The starting design is an antibody Fv, a heavy and a light variable domain, set against a DUF2498 family protein from the Acinetobacter calcoaceticus/baumannii complex. The sequence shown may be only one domain of that protein.

Target sequence: MKLVTKKQLLEIANEMAQQQDEYFEGLILDGVEVMGGNFIFTGQGFSDGKGNVNIEKWALVELIIKKIEPVLRANYIIVG

Starting design, heavy then light chain: VH: EVQLVESGGGLVQPGGSLRLSCAASGFDIDIYSMHWVRQAPGKGLEWVASIFLPLSSISYADSVKGRFTISADTSKNTAYLQMNSLRAEDTAVYYCARGQYGSFAYWGQGTLVTVSS VL: DIQMTQSPSSLSASVGDRVTITCRASQSIRSSVAWYQQKPGKAPKLLIYSASILQSGVPSRFSGSRSGTDFTLTISSLQPEDFATYYCQQRRRRPFTFGQGTKVEIK

This is the structural model for those sequences.
Amino acid sequence: MKLVTKKQLLEIANEMAQQQDEYFEGLILDGVEVMGGNFIFTGQGFSDGKGNVNIEKWALVELIIKKIEPVLRANYIIVG
Amino acid sequence: EVQLVESGGGLVQPGGSLRLSCAASGFDIDIYSMHWVRQAPGKGLEWVASIFLPLSSISYADSVKGRFTISADTSKNTAYLQMNSLRAEDTAVYYCARGQYGSFAYWGQGTLVTVSS
Amino acid sequence: DIQMTQSPSSLSASVGDRVTITCRASQSIRSSVAWYQQKPGKAPKLLIYSASILQSGVPSRFSGSRSGTDFTLTISSLQPEDFATYYCQQRRRRPFTFGQGTKVEIK
Repeated sequence: MKLVTKKQLLEIANEMAQQQDEYFEGLILDGVEVMGGNFIFTGQGFSDGKGNVNIEKWALVELIIKKIEPVLRANYIIVG
Repeated sequence: EVQLVESGGGLVQPGGSLRLSCAASGFDIDIYSMHWVRQAPGKGLEWVASIFLPLSSISYADSVKGRFTISADTSKNTAYLQMNSLRAEDTAVYYCARGQYGSFAYWGQGTLVTVSS
Repeated sequence: DIQMTQSPSSLSASVGDRVTITCRASQSIRSSVAWYQQKPGKAPKLLIYSASILQSGVPSRFSGSRSGTDFTLTISSLQPEDFATYYCQQRRRRPFTFGQGTKVEIK
């Protein structure tokens, strides 16, 4: 297990997200918390430009997180 | 400051081998994707290989697959390109680059590889 | 493989001119396009990523746009330091292919 800051983990997570088929322009993961032993991500880029959540983009984000979070959780511990 | 410094280029005969190094500073290579891009004299840019250590993800252009091996040593913060079975068409300046947000944001200055009898 | 067909291959322009360079992707790549500037003997420099997002430190006279699989780099008012070769690149799918380049020369 490698120790990382939240900033470092987000940099890794964003690069992993960009490699996923579900990735779309403007998606940025900008926050992470540990809850119940899992990484819970927050992000930007899935609004419709009017402040509403774009349902289709939100579904893509959920698919991306389901793919990347288990790998991140298995390899990294957030410190600091 | 993010810096990338390539080394190991030189003159080599066809069929020979060469190992390129990309020493990184200002960031950890186990966080960002690392790439090799080459440019033959007077020609355009050609992607060669990539490594993304967090996913253990490695990929190659078809023109080098089976002959080149990308690797990394995190203790030295250095990426490598092992080039075997070199051909005249491999003659190029070889750049290393760091990936960020779907692009190559930082580049080294390149190292020249010349494959000639 | 995704091909990036860049045009023109070269152009001559004067300081102050508006310059437009295009790339066409052979299949959908959404907005996964970057634009690079390269001067002789130098490494490429990132200008635009995600088709339209300006890299930090790049002058605002550079802009990028997308229409379907057609991508455009625009220099609104060409400056002396902008005479260079420009490349597009897709990073949607491996292999990460570049366009053939556009050389912008002084008239």

Residues are numbered sequentially along each chain as shown, not by an antibody numbering scheme.

The heavy chain sits over the target's helical stretch from Q8 to Q19. In CDR-H1, heavy D30 forms a salt bridge with target K2, heavy I31 packs against target Q8 and I12, and heavy Y32 and S33 hydrogen-bond to target E11 and E15. In CDR-H2, heavy F52, P54 and L55 cover target I12, E15, M16 and Q19. In CDR-H3, heavy Y101 and G102 use their backbones to hydrogen-bond to target Q18. The light chain reaches the loop that follows, from D21 to E25, largely through arginines: light R30 and R92 bond to target backbone there, light R93 pairs with target D21, and light R91 pairs with target E15 on the helix.

The structures come from a prediction model, and each effect below is a comparison of its interface scores, so nothing here has been measured. Each variant is compared with the parent sequence, meaning the best design so far.

## Variant 1: heavy I31Q

Model says heavy I31Q weakens the interface with the target. In the parent sequence, heavy I31 in CDR-H1 packs against target Q8 and I12. The model cannot place Q31 with confidence, so no replacement contact can be read. A likely reason is that polar glutamine is a poorer partner than isoleucine for the greasy side chain of target I12. The parent sequence keeps I31.

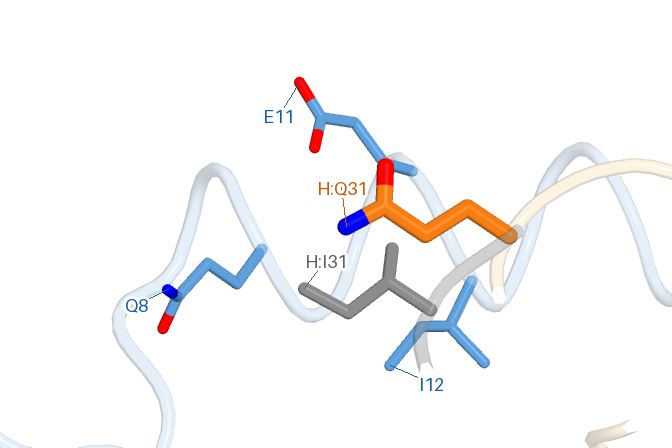
Heavy I31Q near target Q8, E11 and I12, with the old side chain in gray, the new one in orange and the target in blue. Dashes in these pictures mark polar contacts in a single prediction; the discussion ignores those that don't recur across predictions.

## Variant 2: heavy I31L / light R92V

Heavy I31L / light R92V leaves the predicted hold of the binder on the target, versus the parent sequence, looser. Heavy I31 packs on target Q8 and I12, while the side chain of light R92, in CDR-L3, hydrogen-bonds to the backbone of target D21. Neither new side chain is placed reliably. Valine cannot make a side-chain hydrogen bond, which probably contributes, but the two edits came together and their shares are unknown. Neither is carried forward.

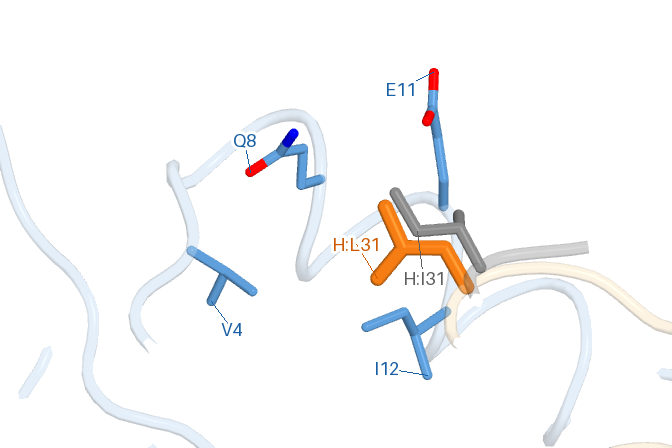
Heavy I31L, one of this variant's two edits, near target V4, Q8, E11 and I12.

## Variant 3: heavy I31V / heavy F52L

The predicted grip of the heavy I31V / F52L variant on the target loosens. Before the edits, I31 covers target Q8 and I12, and F52 in CDR-H2 covers target E15, M16 and Q19. Both replacements stay hydrophobic but are smaller, so lost contact area is a plausible cause. The new side chains have no dependable position, and the pair cannot be separated. The parent sequence stands.

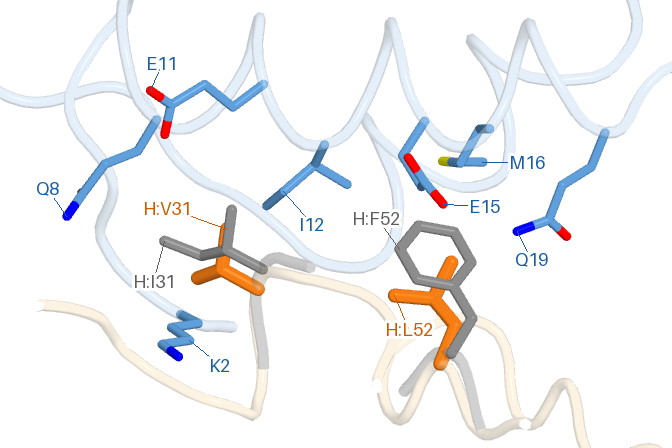
Heavy I31V and F52L, laid onto the earlier design's pose, near target K2, Q8, E11, I12, E15, M16 and Q19.

## Variant 4: heavy P54N

Model says heavy P54N weakens the interface with the target. Heavy P54, in CDR-H2, packs against target I12 in the parent sequence. Asparagine is polar and probably suits that hydrophobic neighbor less well. Its position is uncertain in the model, so the loss of the old contact is an inference too. P54 stays.

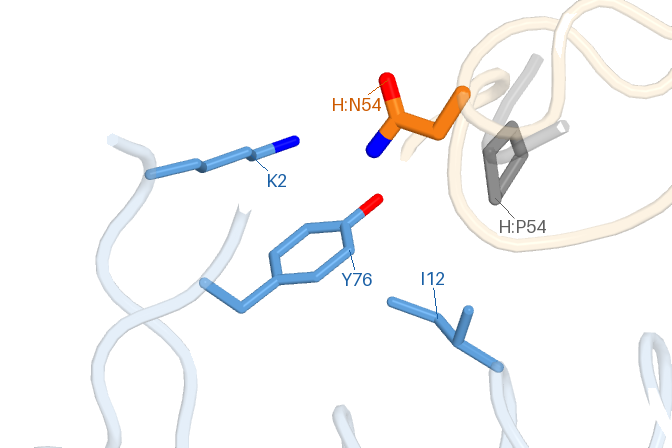
Heavy P54N, laid onto the earlier design's pose, near target K2, I12 and Y76.

## Variant 5: light S50E

Light S50E leaves the predicted hold of the binder on the target, versus the parent sequence, looser. Light S50, in CDR-L2, only grazes target E25, so little contact is at stake. The edit brings a negative charge toward a residue that is already negative, and repulsion is the likely problem, though the model is unsure where E50 goes. The serine is kept.

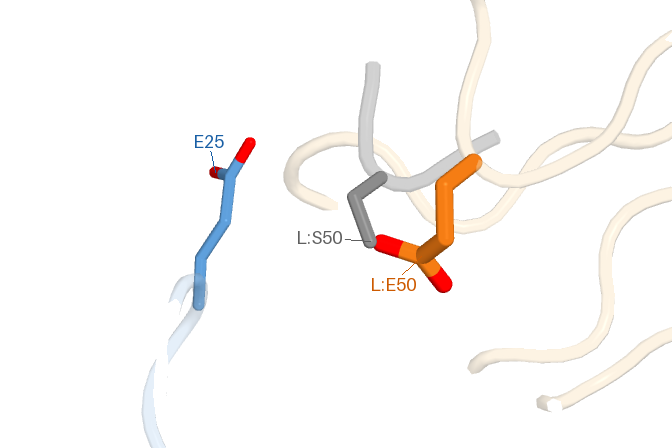
Light S50E near target E25.

## Variant 6: light R92L

The predicted grip of the light R92L variant on the target loosens. This edit tests position 92 alone. The arginine side chain hydrogen-bonds to the backbone of target D21; leucine has no polar group to do the same, which may well account for the drop. L92 itself has no trustworthy placement. The parent sequence keeps R92.

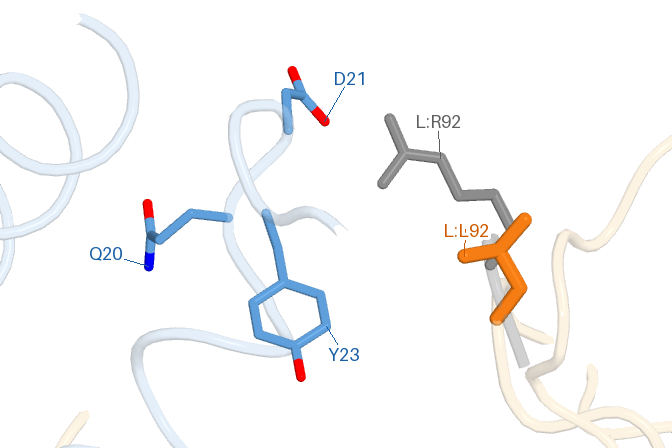
Light R92L near target Q20, D21 and Y23.

## Variant 7: heavy L55Q / light R91D

Model says heavy L55Q / light R91D weakens the interface with the target. Heavy L55, in CDR-H2, packs on target M16, and light R91, in CDR-L3, forms a salt bridge with target E15. The second edit swaps a positive charge for a negative one opposite a glutamate, so lost attraction is a reasonable suspect. The first puts a polar group near a methionine and may also cost something. Both new side chains are poorly resolved, and nothing separates their effects. Neither edit is kept.

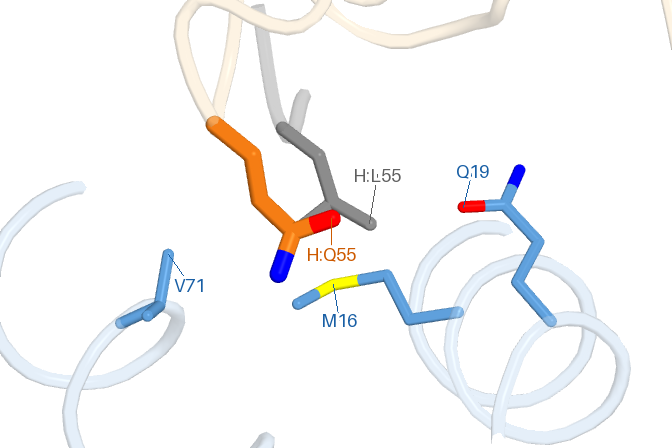
Heavy L55Q, one of this variant's two edits, near target M16, Q19 and V71.

## Variant 8: heavy L55W / heavy Q100R

Heavy L55W / Q100R leaves the predicted hold of the binder on the target, versus the parent sequence, tighter. L55 packs on target M16 alone; W55 packs on both M16 and I68. In CDR-H3, Q100 makes only marginal contact with target E15 and Q18, whereas R100 packs on target E11 and forms a salt bridge with it. Nearby, heavy F52 gains target I12 and gives up Q19. A larger aromatic surface and a new charge pair both fit the gain, but the edits are not tested apart. Both enter the parent sequence.

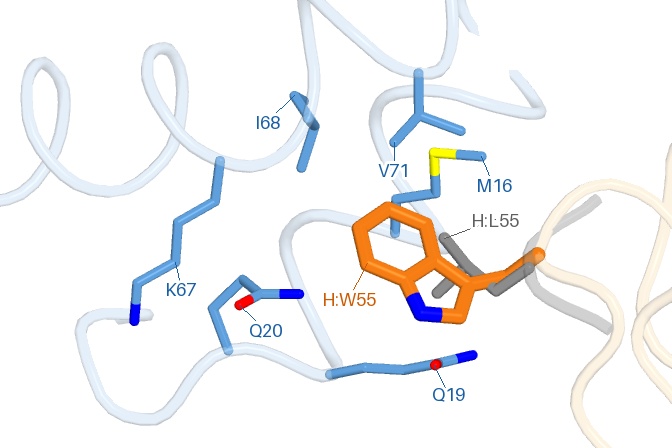
Heavy L55W, one of this variant's two edits, near target M16, Q19, Q20, K67, I68 and V71.

## Variant 9: light S31G

The predicted grip of the light S31G variant on the target tightens. Light S31, in CDR-L1, packs on target E25, and G31, which has no side chain beyond a hydrogen, has only slight contact with it. The edit therefore gives up contact while the prediction improves, and the listed contacts do not explain why. G31 joins the parent sequence.

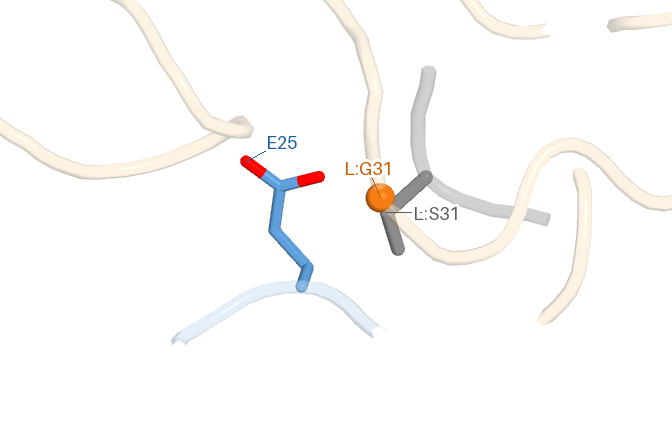
Light S31G near target E25.

## Variant 10: light R30F

Model says light R30F leaves the interface with the target intact, with a result about level with the parent sequence. The side chain of light R30, in CDR-L1, hydrogen-bonds to the backbone of target D21; F30 has no lasting contact with the target. The bond is lost without a clear predicted cost, which suggests that it contributes little in this background. With no gain to show, the edit is not adopted and R30 remains.

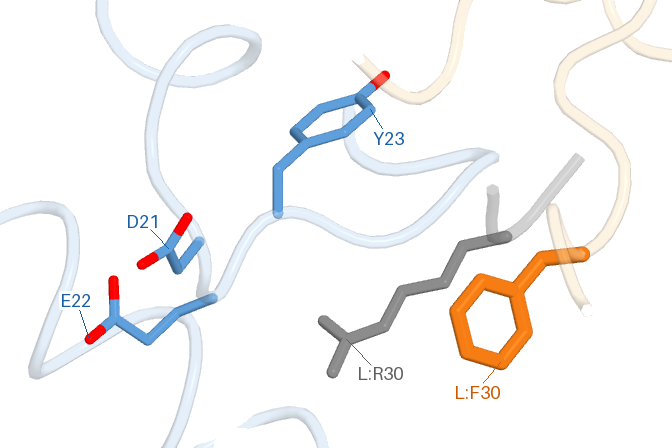
Light R30F near target D21, E22 and Y23.

## Variant 11: heavy F52W

Heavy F52W leaves the predicted hold of the binder on the target, versus the parent sequence, much looser. F52 now packs on target I12, E15 and M16. Tryptophan is also aromatic but larger, so a space too tight for it is one possible reading. The model gives W52 no settled position, so a clash cannot be confirmed. F52 stays.

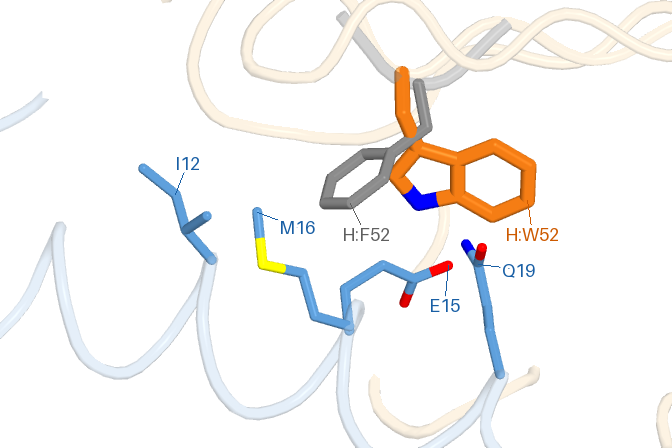
Heavy F52W, laid onto the earlier design's pose, near target I12, E15, M16 and Q19.

## Variant 12: heavy I31L / light R30L

The predicted grip of the heavy I31L / light R30L variant on the target loosens by a wide margin. Heavy I31 packs on target Q8 and I12, and light R30 bonds to the backbone of target D21. Both leucines are placed without confidence. Losing the arginine was tolerated when phenylalanine replaced it, which hints that I31L matters more here, but leucine at light 30 is never tested alone. The parent sequence is unchanged.

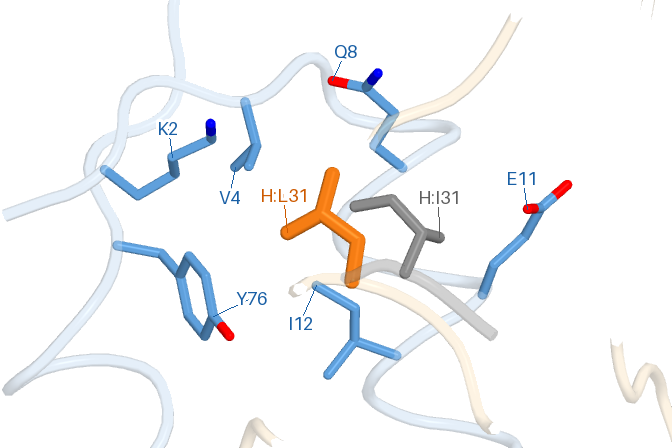
Heavy I31L, one of this variant's two edits, near target K2, V4, Q8, E11, I12 and Y76.

## Variant 13: heavy W55Y

Model says heavy W55Y leaves the interface with the target intact, about equal to the parent sequence. W55 packs on target M16 and I68. Y55 keeps M16, exchanges I68 for V71, and adds a hydrogen bond to target Q20. Tyrosine is aromatic too, and can bond through its hydroxyl, so the exchange plausibly balances out. W55 is retained.

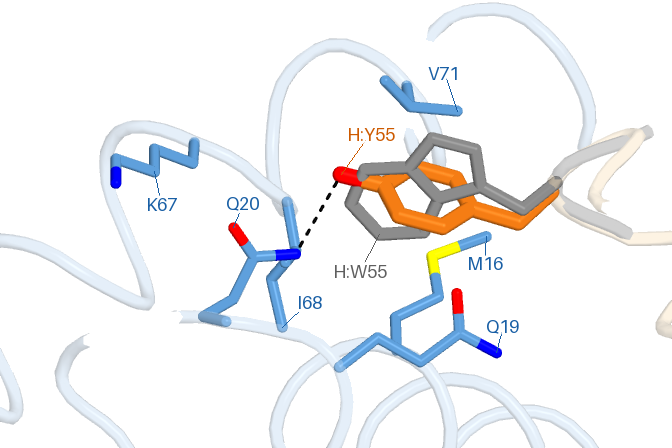
Heavy W55Y near target M16, Q19, Q20, K67, I68 and V71.

## Variant 14: heavy G99L / light G31R

Heavy G99L / light G31R leaves the predicted hold of the binder on the target, versus the parent sequence, far looser. Heavy G99, in CDR-H3, lies at the edge of target E15, and light G31 at the edge of target E25. Both edits replace the smallest residue with a much bulkier one, so crowding is a fair guess. Arginine's charge should suit E25, yet it does not rescue the pair. Neither new side chain is well placed, and the blame cannot be divided. Both glycines stay.

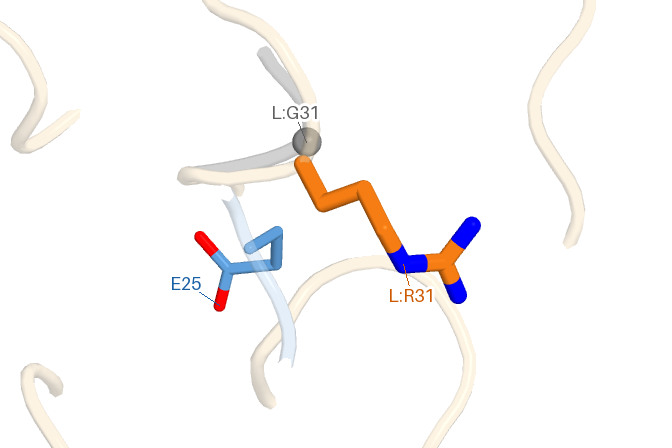
Light G31R, one of this variant's two edits, laid onto the earlier design's pose near target E25.

## Variant 15: light V33R

The predicted grip of the light V33R variant on the target tightens. Light V33, in CDR-L1, has no steady contact with the target. R33 packs on target E25, forms a salt bridge with it, and hydrogen-bonds to it through its own backbone. The opposite charges offer a simple likely reason. Elsewhere, heavy Y101 now packs on target I28, light R30 on target F24, and light S32 hydrogen-bonds to target Q18. R33 is carried forward.

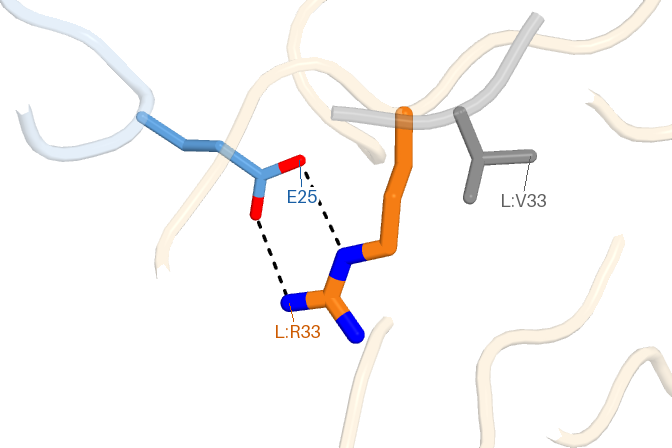
Light V33R near target E25.

## Variant 16: heavy A105D / light F96Y

Model says heavy A105D / light F96Y strengthens the interface with the target. Heavy 105 is in CDR-H3 and light 96 in CDR-L3, and neither touches the target steadily before or after the edit. Direct contacts therefore do not explain the gain, and the two edits are not separated. Both are carried forward.

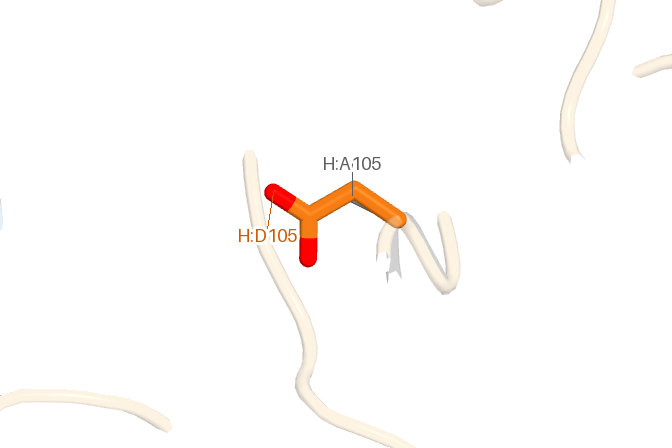
Heavy A105D, one of this variant's two edits, with no target residue close enough to be drawn.

## The final design

The last variant is the best of the series, and it is predicted to be far better than the starting design. It carries heavy L55W, Q100R and A105D with light S31G, V33R and F96Y.

Final design, heavy then light chain: VH: EVQLVESGGGLVQPGGSLRLSCAASGFDIDIYSMHWVRQAPGKGLEWVASIFLPWSSISYADSVKGRFTISADTSKNTAYLQMNSLRAEDTAVYYCARGRYGSFDYWGQGTLVTVSS VL: DIQMTQSPSSLSASVGDRVTITCRASQSIRGSRAWYQQKPGKAPKLLIYSASILQSGVPSRFSGSRSGTDFTLTISSLQPEDFATYYCQQRRRRPYTFGQGTKVEIK

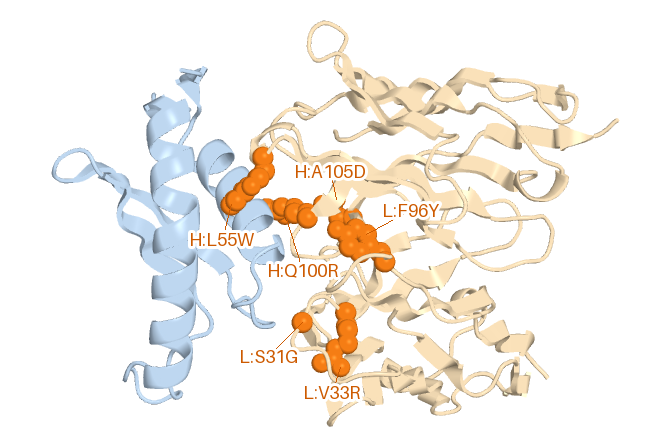
The whole final complex, with the target in pale blue, the binder in pale orange, and the side chains that differ from the start as orange spheres.

## What this target wants from a binder

The predictions favor a hydrophobic heavy-chain patch over target I12 and M16. Isoleucine at heavy 31 is the safest choice: glutamine alone does worse, and leucine and valine do worse in pairs. Heavy 52 favors phenylalanine, since tryptophan alone is far worse and leucine fails alongside I31V. Proline is preferred to asparagine at heavy 54. Heavy 55 accepts tryptophan or tyrosine about equally, while glutamine there was tried only beside R91D.

Around that patch, the target is rich in acids, and the final model meets them with arginines: heavy R100 at target E11, light R91 at E15, and light R33 and R66 at E25. Only V33R is supported by a test of its own. Light R92 is best kept for its bonds to the loop backbone, whereas light R30 looks replaceable, at least by phenylalanine.

What to avoid is added negative charge near E25, as S50E suggests, and probably near E15. Positive charge is no guarantee either, because light 31 favors glycine, and arginine there fared badly together with G99L. The gain from heavy D105 and light Y96 remains unexplained, so it is better treated as a result to test than as a rule.